A proline in an exposed loop, with an aspartate right beside it, was the landmark of this site on the biotin carboxyl carrier protein of acetyl-CoA carboxylase from Lentilactobacillus. The binder was a 123-residue nanobody.

Target sequence: MNIETVRELAKILKENQLSELTYQSGNDRLKLKRALTQPAAPSSPAAPEPAVSDEQNTINATTIGTFYSSKSPDDPPFVSIGDHIEIGDTIGIIEAMKVMNEIKADKAGTVTQILATDGQGVEFDEPLIQLA

Starting nanobody: QVQLVETGGGLVQAGGSLRLSCVASGGALSDYNVGWFRQAPGKERDFVAGISSSGKKTYYQDSVKGRFTISRDNAKNTVYLQMNSLKPEDTAVYYCKADDDWSFRTDSDDGVWGRGTLVTVSS

Here is the predicted structure of the unmutated complex.
């Protein structure tokens, strides 16, 4: 009847849908209207945005700054999709406070996606590289 | 040890054009990315434009896009900044900087700086 009830339902809805009942198989047929009903197109993406799982296989920004994927503009990237990397390998650079800092891998794995682009501003702990 | 000297500064009326040159000696500028910076009185030194060592990638501050063009001629060991449609707020000392990594875009102690050339745009 009142706003409190609506807020409670909204929280429940959020938690039900945002609590990860997003079916990650990619071809979920829930047709539930998608949890949120603000779908873009129906062909959606069930995929909720790519889940950056908590402790996932990502290498994250160690500081806020500007990300670069290579040593210099004309060099190839430090890592590419499909590369295997080891702990301690340089995967990128963040310029912060006028200082260029190399980012080292803190996990080993095979790069499946590069999530940041040259010149992109990144925040602390923002995922930069996805691993498998 | 590469050294950089900027030339081409001077006094120009608003709406006019100047071309700055950053000439290197003591080393090949083709090994370096080059950035142009400017410092107006009482302001910090700001990035204006940059060009990669191969010349294939260029970068511009938003306020100069469409008016300034950076280019390089490695055979002459020189990087140019063509400045068109100049405005009084473009008045500054212009510096070039060479660096072999992304620091060519950053006002830092890394890399090699020229000594600067004054550009005055009168209204």
């Amino acid at each position: 009847m009142n706003i409190e009830t609506v807020r409670e339902l909204a929280k429940i809805l959020k938690e039900n849908q945002l609590s990860e009942l997003t079916y990650q198989s990619g071809n979920d047929r829930l047709k539930l209207k998608r949890a949120l009903t603000q779908p873009a197109a129906p062909s959606s993406p069930a995929a909720p945005e790519p889940a950056v799982s908590d402790e996932q296989n990502t290498i994250n920004a160690t500081t806020i700054g500007t990300f670069y994927s290579s040593k210099s503009p004309d060099d190839p990237p430090f890592v590419s999709i499909g590369d295997h990397i080891e702990i301690g390998d340089t995967i990128g650079i963040i310029e912060a406070m006028k200082v260029m800092n190399e980012i080292k891998a803190d996990k080993a794995g095979t790069v499946t996606q590069i999530l940041a682009t040259d010149g992109q501003g990144v925040e602390f702990d923002e995922p930069l590289i996805q691993l498998a | 040890q590469v050294q950089l000297v900027e030339t081409g500064g001077g006094l120009v009326q608003a709406g006019g054009s100047l071309r700055l040159s950053c000439v290197a000696s003591g080393g090949a500028l083709s090994d370096y990315n080059v950035g142009w910076f400017r410092q107006a009185p009482g302001k910090e030194r700001d990035f204006v434009a940059g060009i990669s060592s191969s010349g294939k990638k260029t970068y511009y501050q938003d306020s100069v896009k469409g008016r300034f063009t950076i280019s390089r001629d490695n055979a002459k060991n020189t990087v140019y900044l063509q400045m068109n449609s100049l405005k009084p707020e473009d008045t500054a000392v212009y510096y070039c900087k060479a660096d072999d990594d992304w620091s060519f875009r950053t006002d830092s102690d890394d890399g090699v700086w020229g000594r600067g050339t004054l550009v005055t745009v009168s209204s």

Every binding call here came from scoring the interface of a predicted structure, so neither structures nor outcomes were measured. Numbering runs sequentially along each chain, without an antibody scheme.

At the start, the target's Pro73 lay against binder residues Asn33 in CDR1, Ser52 and Lys57 in CDR2, and Trp102 and Phe104 in CDR3. Binder serines 52 to 54 hydrogen-bonded to target Asp74, while CDR3 also reached target Tyr68, Lys98 and Met100. Each round began from the best design so far, which I call the baseline.

After round 1 changed threonine 106 to asparagine in CDR3, the binder was predicted to hold the target more tightly than the baseline did. Threonine had only rested against target Lys98. Asparagine kept that contact, added packing on target Glu95, and hydrogen-bonded to both Glu95 and the Lys98 backbone. Its amide extends farther than threonine's hydroxyl, which probably brought those partners within reach. Asn106 was carried forward.

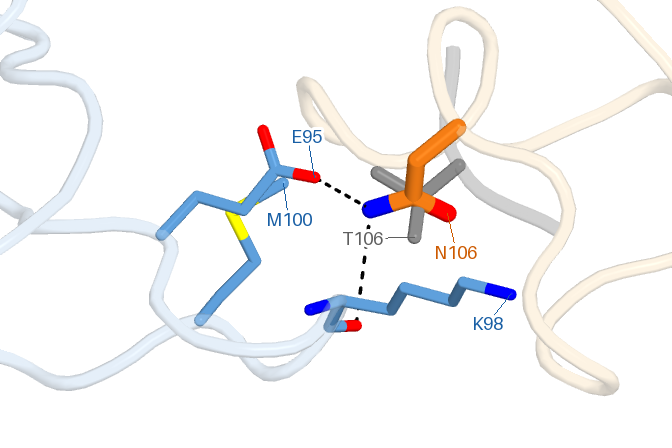
Threonine 106 to asparagine near target Glu95, Lys98 and Met100, with the old side chain gray, the new one orange and target residues blue. Each close-up shows one of several predicted models, with close polar atoms joined by dashes; only those that persist from model to model count as bonds in the text.

With serine 103 to tyrosine included in round 2, the binder was expected to fall far short of the baseline. This CDR3 serine had only grazed target Met100, and the variant could not be placed reliably on the target. The loop as it then stood may have been unable to accommodate a large ring. Ser103 stayed.

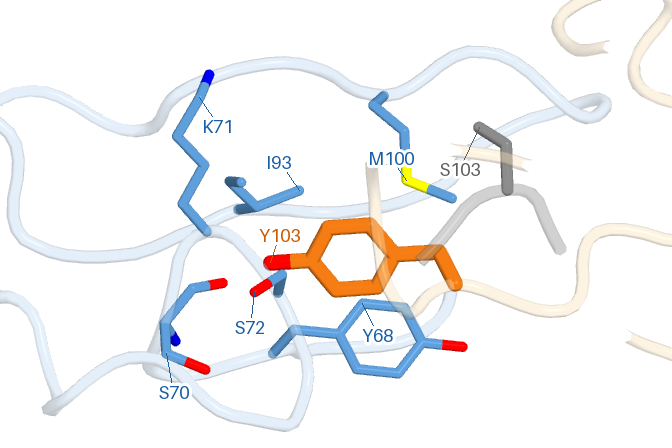
Serine 103 to tyrosine, overlaid on the earlier design's pose, near target Tyr68, Lys71, Ile93 and Met100.

Round 3 evaluated arginine 105 to leucine in CDR3, and the computed call was favorable. Both side chains merely brushed target Tyr68, so the contacts did not explain the gain. Removing a long, flexible, charged side chain may have helped the loop settle. Leu105 joined the baseline.

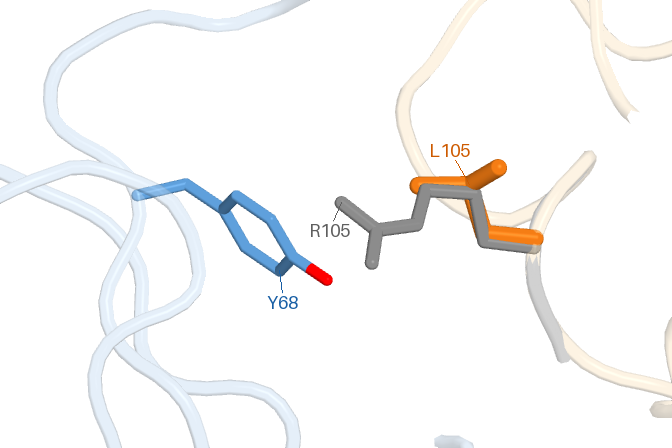
Arginine 105 to leucine beside target Tyr68.

Round 4, lysine 57 to valine in CDR2, was flagged for a predicted loss of affinity. Lysine had lain against target Pro73 and hydrogen-bonded to its backbone. Valine hardly reached Pro73 or Asp74, and binder Asn33 also came away from the proline. A short side chain with no donor was presumably a poor substitute, and Lys57 was kept.

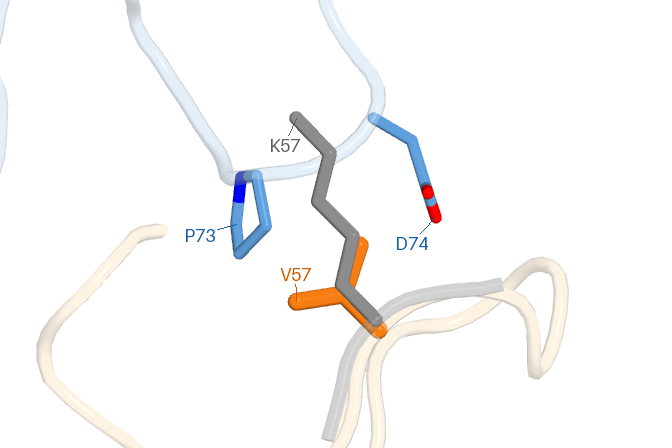
Lysine 57 to valine beside target Pro73 and Asp74.

For round 5, aspartate 107 to lysine in CDR3, the prediction was a much looser binder than the baseline. Aspartate had formed a salt bridge with target Lys98, whereas lysine found no consistent partner. Binder Ser52 and Trp102 lost their packing on target Pro73 and Met100 respectively, and binder Asn106 lost its backbone bond to Lys98. Turning attraction into repulsion probably shifted the whole pose, and the change was dropped.

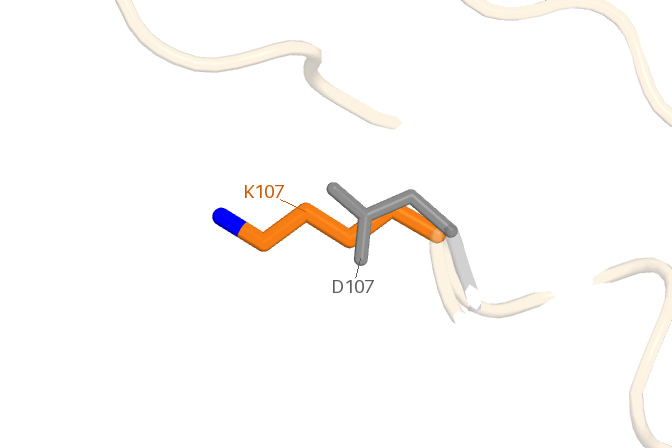
Aspartate 107 to lysine, with the old binder overlaid on the new pose and no target residue close enough to draw.

The thing to know about round 6, leucine 105 to isoleucine, was that it greatly weakened the modelled interaction. Isoleucine actually sat more fully against target Tyr68, and binder Asp101 gained contact with target Lys71, so the contacts offered no explanation. Branching next to the backbone might have strained CDR3. Leu105 remained.

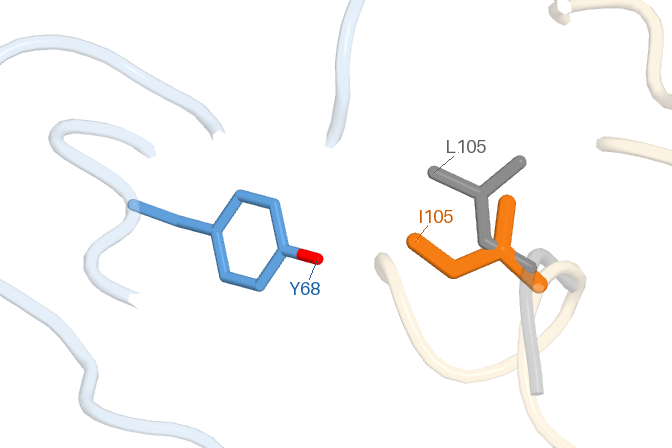
Leucine 105 to isoleucine beside target Tyr68.

After round 7 changed aspartate 107 to glutamine, the predicted grip was looser than the baseline's. Glutamine still leaned on target Lys98 but could not form the salt bridge. A neutral residue cost less here than a positive one had, which suggested that charge mattered beyond simple contact. Asp107 was retained.

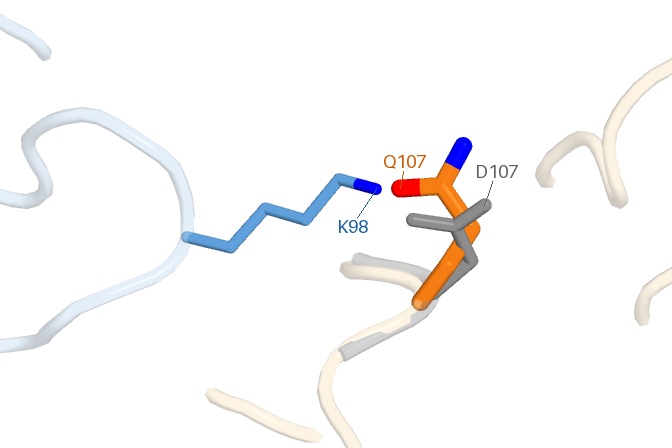
Aspartate 107 to glutamine beside target Lys98.

Carrying serine 52 to arginine in round 8, the binder was expected to underperform the baseline badly. This small CDR2 residue had fitted against target Pro73 while hydrogen-bonding to Asp74, and with arginine no dependable pose emerged. A positive charge near an aspartate can look attractive, but there was probably too little room for it. Ser52 stayed.

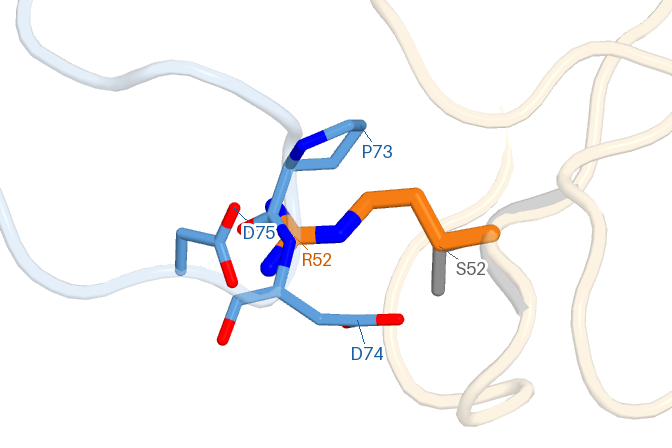
Serine 52 to arginine, overlaid on the earlier design's pose, near target Pro73, Asp74 and Asp75.

Round 9 evaluated aspartate 101 to glycine together with serine 103 to tyrosine, and the predicted effect on binding was favorable. Position 101 in CDR3 only skimmed the target before and after. Tyrosine, however, packed against target Val99 and Met100 and hydrogen-bonded to the Met100 backbone, where serine had made little contact. Binder Trp102 also gained a bond to the backbone of target Lys71. Both changes were carried forward.

The same tyrosine had fared very poorly in round 2. Glycine may have given the loop freedom to seat the ring, but Leu105 had also arrived since then and glycine was never tried alone, so the credit could not be divided.

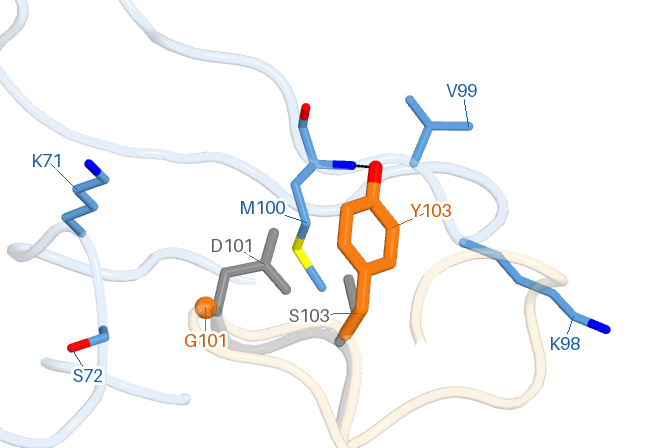
Serine 103 to tyrosine and aspartate 101 to glycine near target Lys71, Ser72, Lys98, Val99 and Met100.

Round 10, tyrosine 103 to phenylalanine, raised a flag for a large predicted affinity loss. The ring still lay on target Val99 and Met100 and now touched Lys98, but the backbone bond to Met100 was gone. Binder Asn106 also lost its packing on target Glu95 and its hold on Lys98. Since only a hydroxyl had been removed, that group likely helped align this stretch of CDR3. Tyr103 was kept.

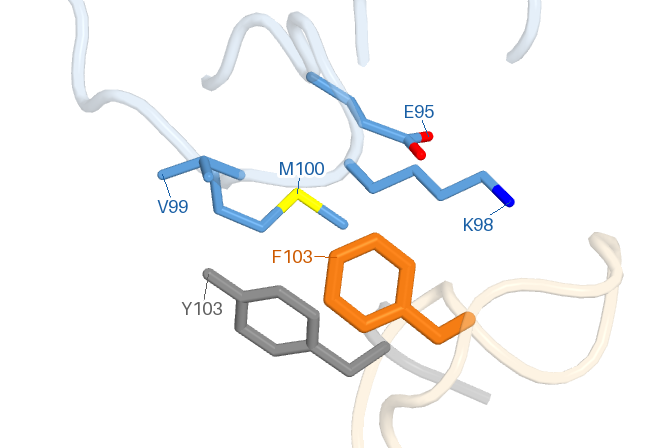
Tyrosine 103 to phenylalanine near target Glu95, Lys98, Val99 and Met100.

The main point about round 11, tryptophan 102 to valine, was a predicted binder far looser than the baseline. Tryptophan had spanned target Tyr68, Ser72, Pro73, Met100 and Asp118, with hydrogen bonds to the backbones of Ser70 and Lys71. The valine variant had no trustworthy placement, probably because so small a residue could not fill the space between the target's loop and strands. Trp102 remained.

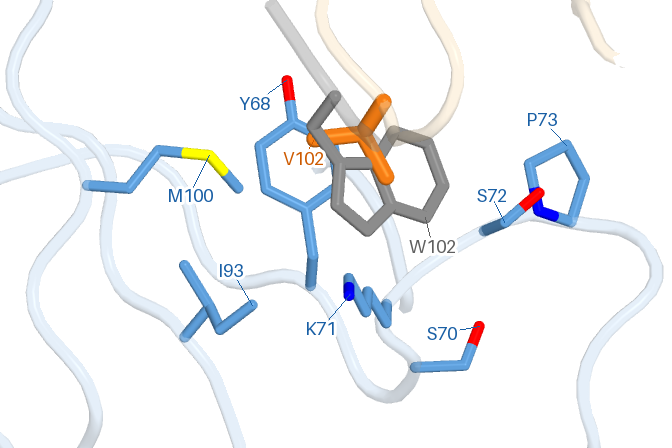
Tryptophan 102 to valine among target Tyr68, Ser70, Lys71, Ser72, Pro73 and Met100.

What round 12 showed about asparagine 106 to threonine was that it weakened the computed interaction. The restored threonine touched target Glu95 but made neither of asparagine's hydrogen bonds and no longer rested on Lys98. This echoed round 1, suggesting that the amide was still useful in the remodelled loop. Asn106 stayed.

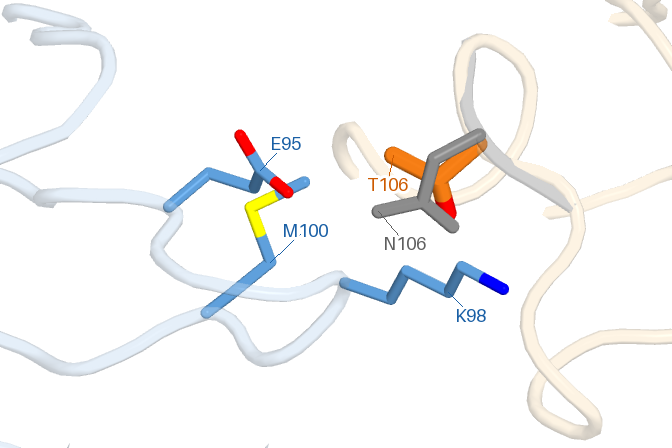
Asparagine 106 to threonine, with the old binder overlaid on the new pose, near target Glu95, Lys98 and Met100.

After round 13 combined lysine 57 to tryptophan with aspartate 107 to glutamine, the binder was predicted to hold on far more loosely. Tryptophan preserved the packing and backbone bond to target Pro73. Glutamine again gave up the salt bridge to target Lys98, and binder Asn106 stopped packing on target Glu95. Glutamine alone had hurt an earlier baseline and probably contributed, but tryptophan's share was unknown. Neither was kept.

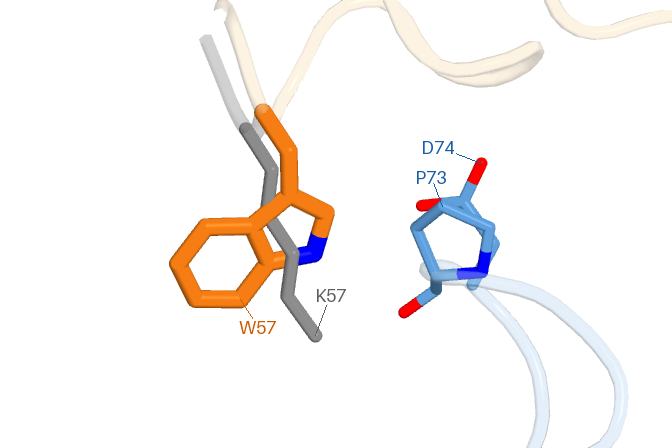
Lysine 57 to tryptophan beside target Pro73 and Asp74.

With tyrosine 59 to arginine in CDR2 and phenylalanine 104 to glutamine in CDR3, the round 14 binder was expected to trail the baseline by a wide margin. Phe104 had pressed against target Pro73, with Tyr59 just at its edge, and the variant gave no reliable pose. Aromatic faces pair well with proline rings, so losing them was a plausible cause, though neither change was isolated. Both were discarded.

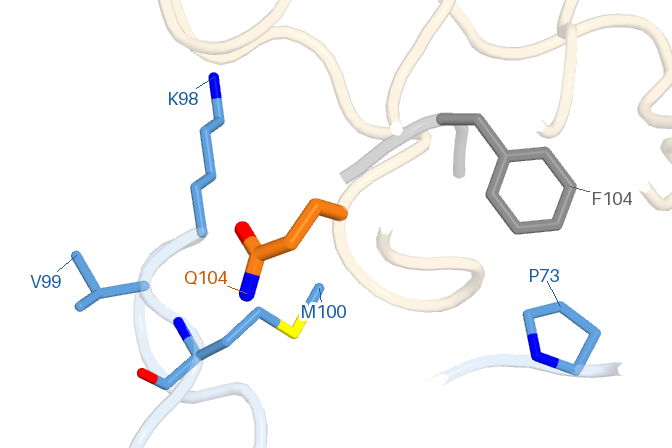
Phenylalanine 104 to glutamine, overlaid on the earlier design's pose, near target Pro73, Lys98, Val99 and Met100.

Round 15 evaluated serine 53 to leucine in CDR2 with glycine 101 to methionine, and the computed call was unfavorable. Leucine still bonded to target Asp74 through its backbone but lacked serine's side-chain bond. Methionine packed on target Lys71, while binder Trp102 lost target Asp118 and binder Tyr103 lost target Val99. Either the missing hydroxyl or a displaced CDR3 could have been responsible. The baseline stood.

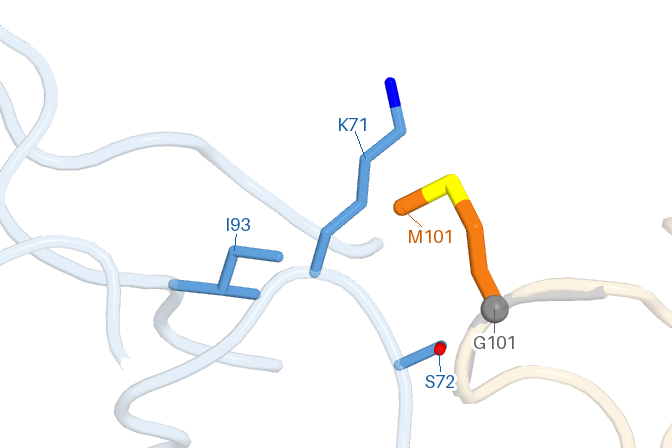
Glycine 101 to methionine near target Lys71, Ser72 and Ile93.

Round 16, phenylalanine 104 to tyrosine plus aspartate 107 to serine, was flagged for a steep drop in predicted affinity. The original residues had supplied packing on target Pro73 and the salt bridge to Lys98, and the variant could not be positioned with confidence. Losing the charge fitted the earlier results at 107, although the new hydroxyl at 104 might also have interfered. Neither change went forward.

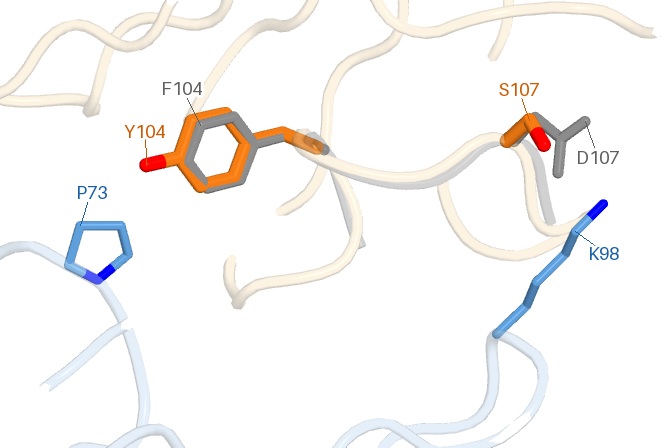
Phenylalanine 104 to tyrosine and aspartate 107 to serine, overlaid on the earlier design's pose, near target Pro73 and Lys98.

For round 17, asparagine 106 to aspartate, the prediction was a much looser binder. The shape hardly changed, but an amide that had hydrogen-bonded to target Glu95 became a negative charge next to it. Binder Tyr103 gained contact with Glu95 and lost target Val99, while binder Ser52 and Trp102 slipped off target Pro73 and Met100 respectively. Repulsion between the carboxylates was the likely cause, and Asn106 was retained.

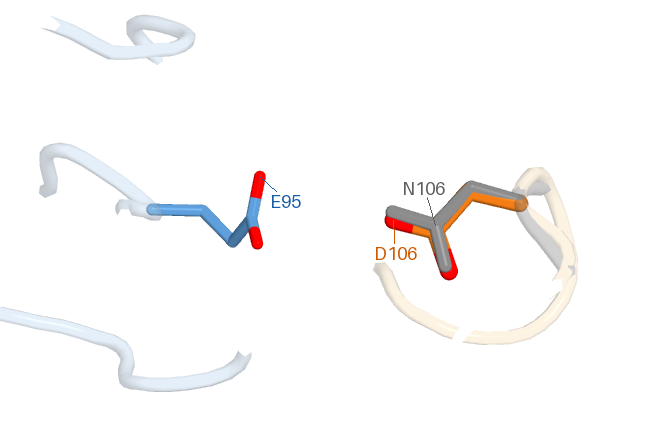
Asparagine 106 to aspartate, with the old binder overlaid on the new pose, beside target Glu95.

The thing to know about round 18, tryptophan 102 to glutamate with asparagine 106 to arginine, was that it severely weakened the modelled interaction. No credible pose remained to inspect. Glutamate put a charge where the indole had packed broadly, and arginine may have been too long for asparagine's place by target Glu95 and Lys98. Round 11 suggested that losing tryptophan could have sufficed, leaving arginine's effect open. Both changes were rejected.

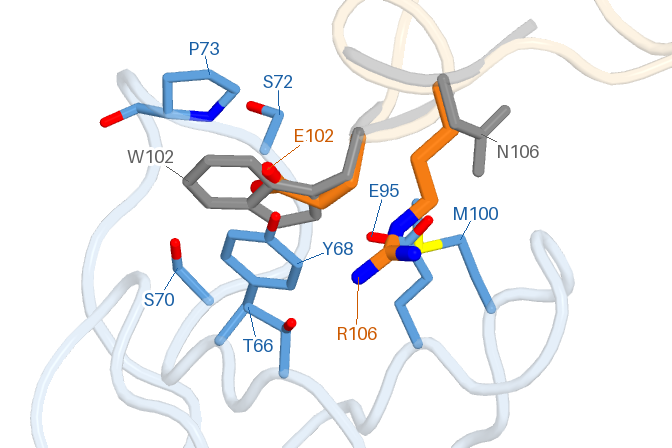
Tryptophan 102 to glutamate and asparagine 106 to arginine, overlaid on the earlier design's pose, near target Tyr68, Pro73, Glu95 and Met100.

The best design overall was the one from round 9: QVQLVETGGGLVQAGGSLRLSCVASGGALSDYNVGWFRQAPGKERDFVAGISSSGKKTYYQDSVKGRFTISRDNAKNTVYLQMNSLKPEDTAVYYCKADDGWYFLNDSDDGVWGRGTLVTVSS

It differed from the start by Gly101, Tyr103, Leu105 and Asn106, all in CDR3. It was predicted to bind far better than the starting nanobody, and its interface was modelled with confidence.

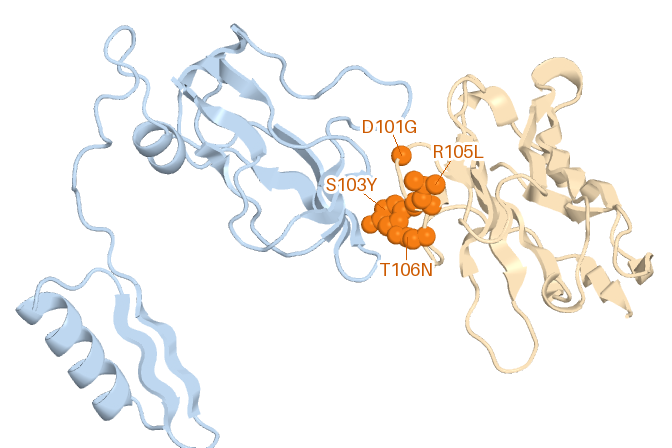
The whole final complex, with the target pale blue, the binder pale orange and the side chains that differ from the start shown as orange spheres.

Around the target's Pro73 and Asp74, the predictions favored small hydrogen-bonding serines at binder positions 52 to 54, with Asn33, Lys57 and Phe104 surrounding the proline. Binder Trp102 made the broadest contact, linking that loop to the neighboring strands. Along the target's Glu95 to Met100 stretch, they favored tyrosine with its hydroxyl at binder position 103, a neutral amide at 106 and a negative charge at 107 facing target Lys98. The tyrosine paid off in the company of Gly101 and Leu105, and that leucine ended up against target Tyr68.

The predictions argued against arginine at binder position 52, valine at 57 or 102, phenylalanine at 103, isoleucine at 105, an acid at 106 and loss of the acid at 107. Extra packing alone was a poor guide, since several variants gained a contact and still fared worse. The best predicted binding came where packing, hydrogen bonds and charge all suited the target together.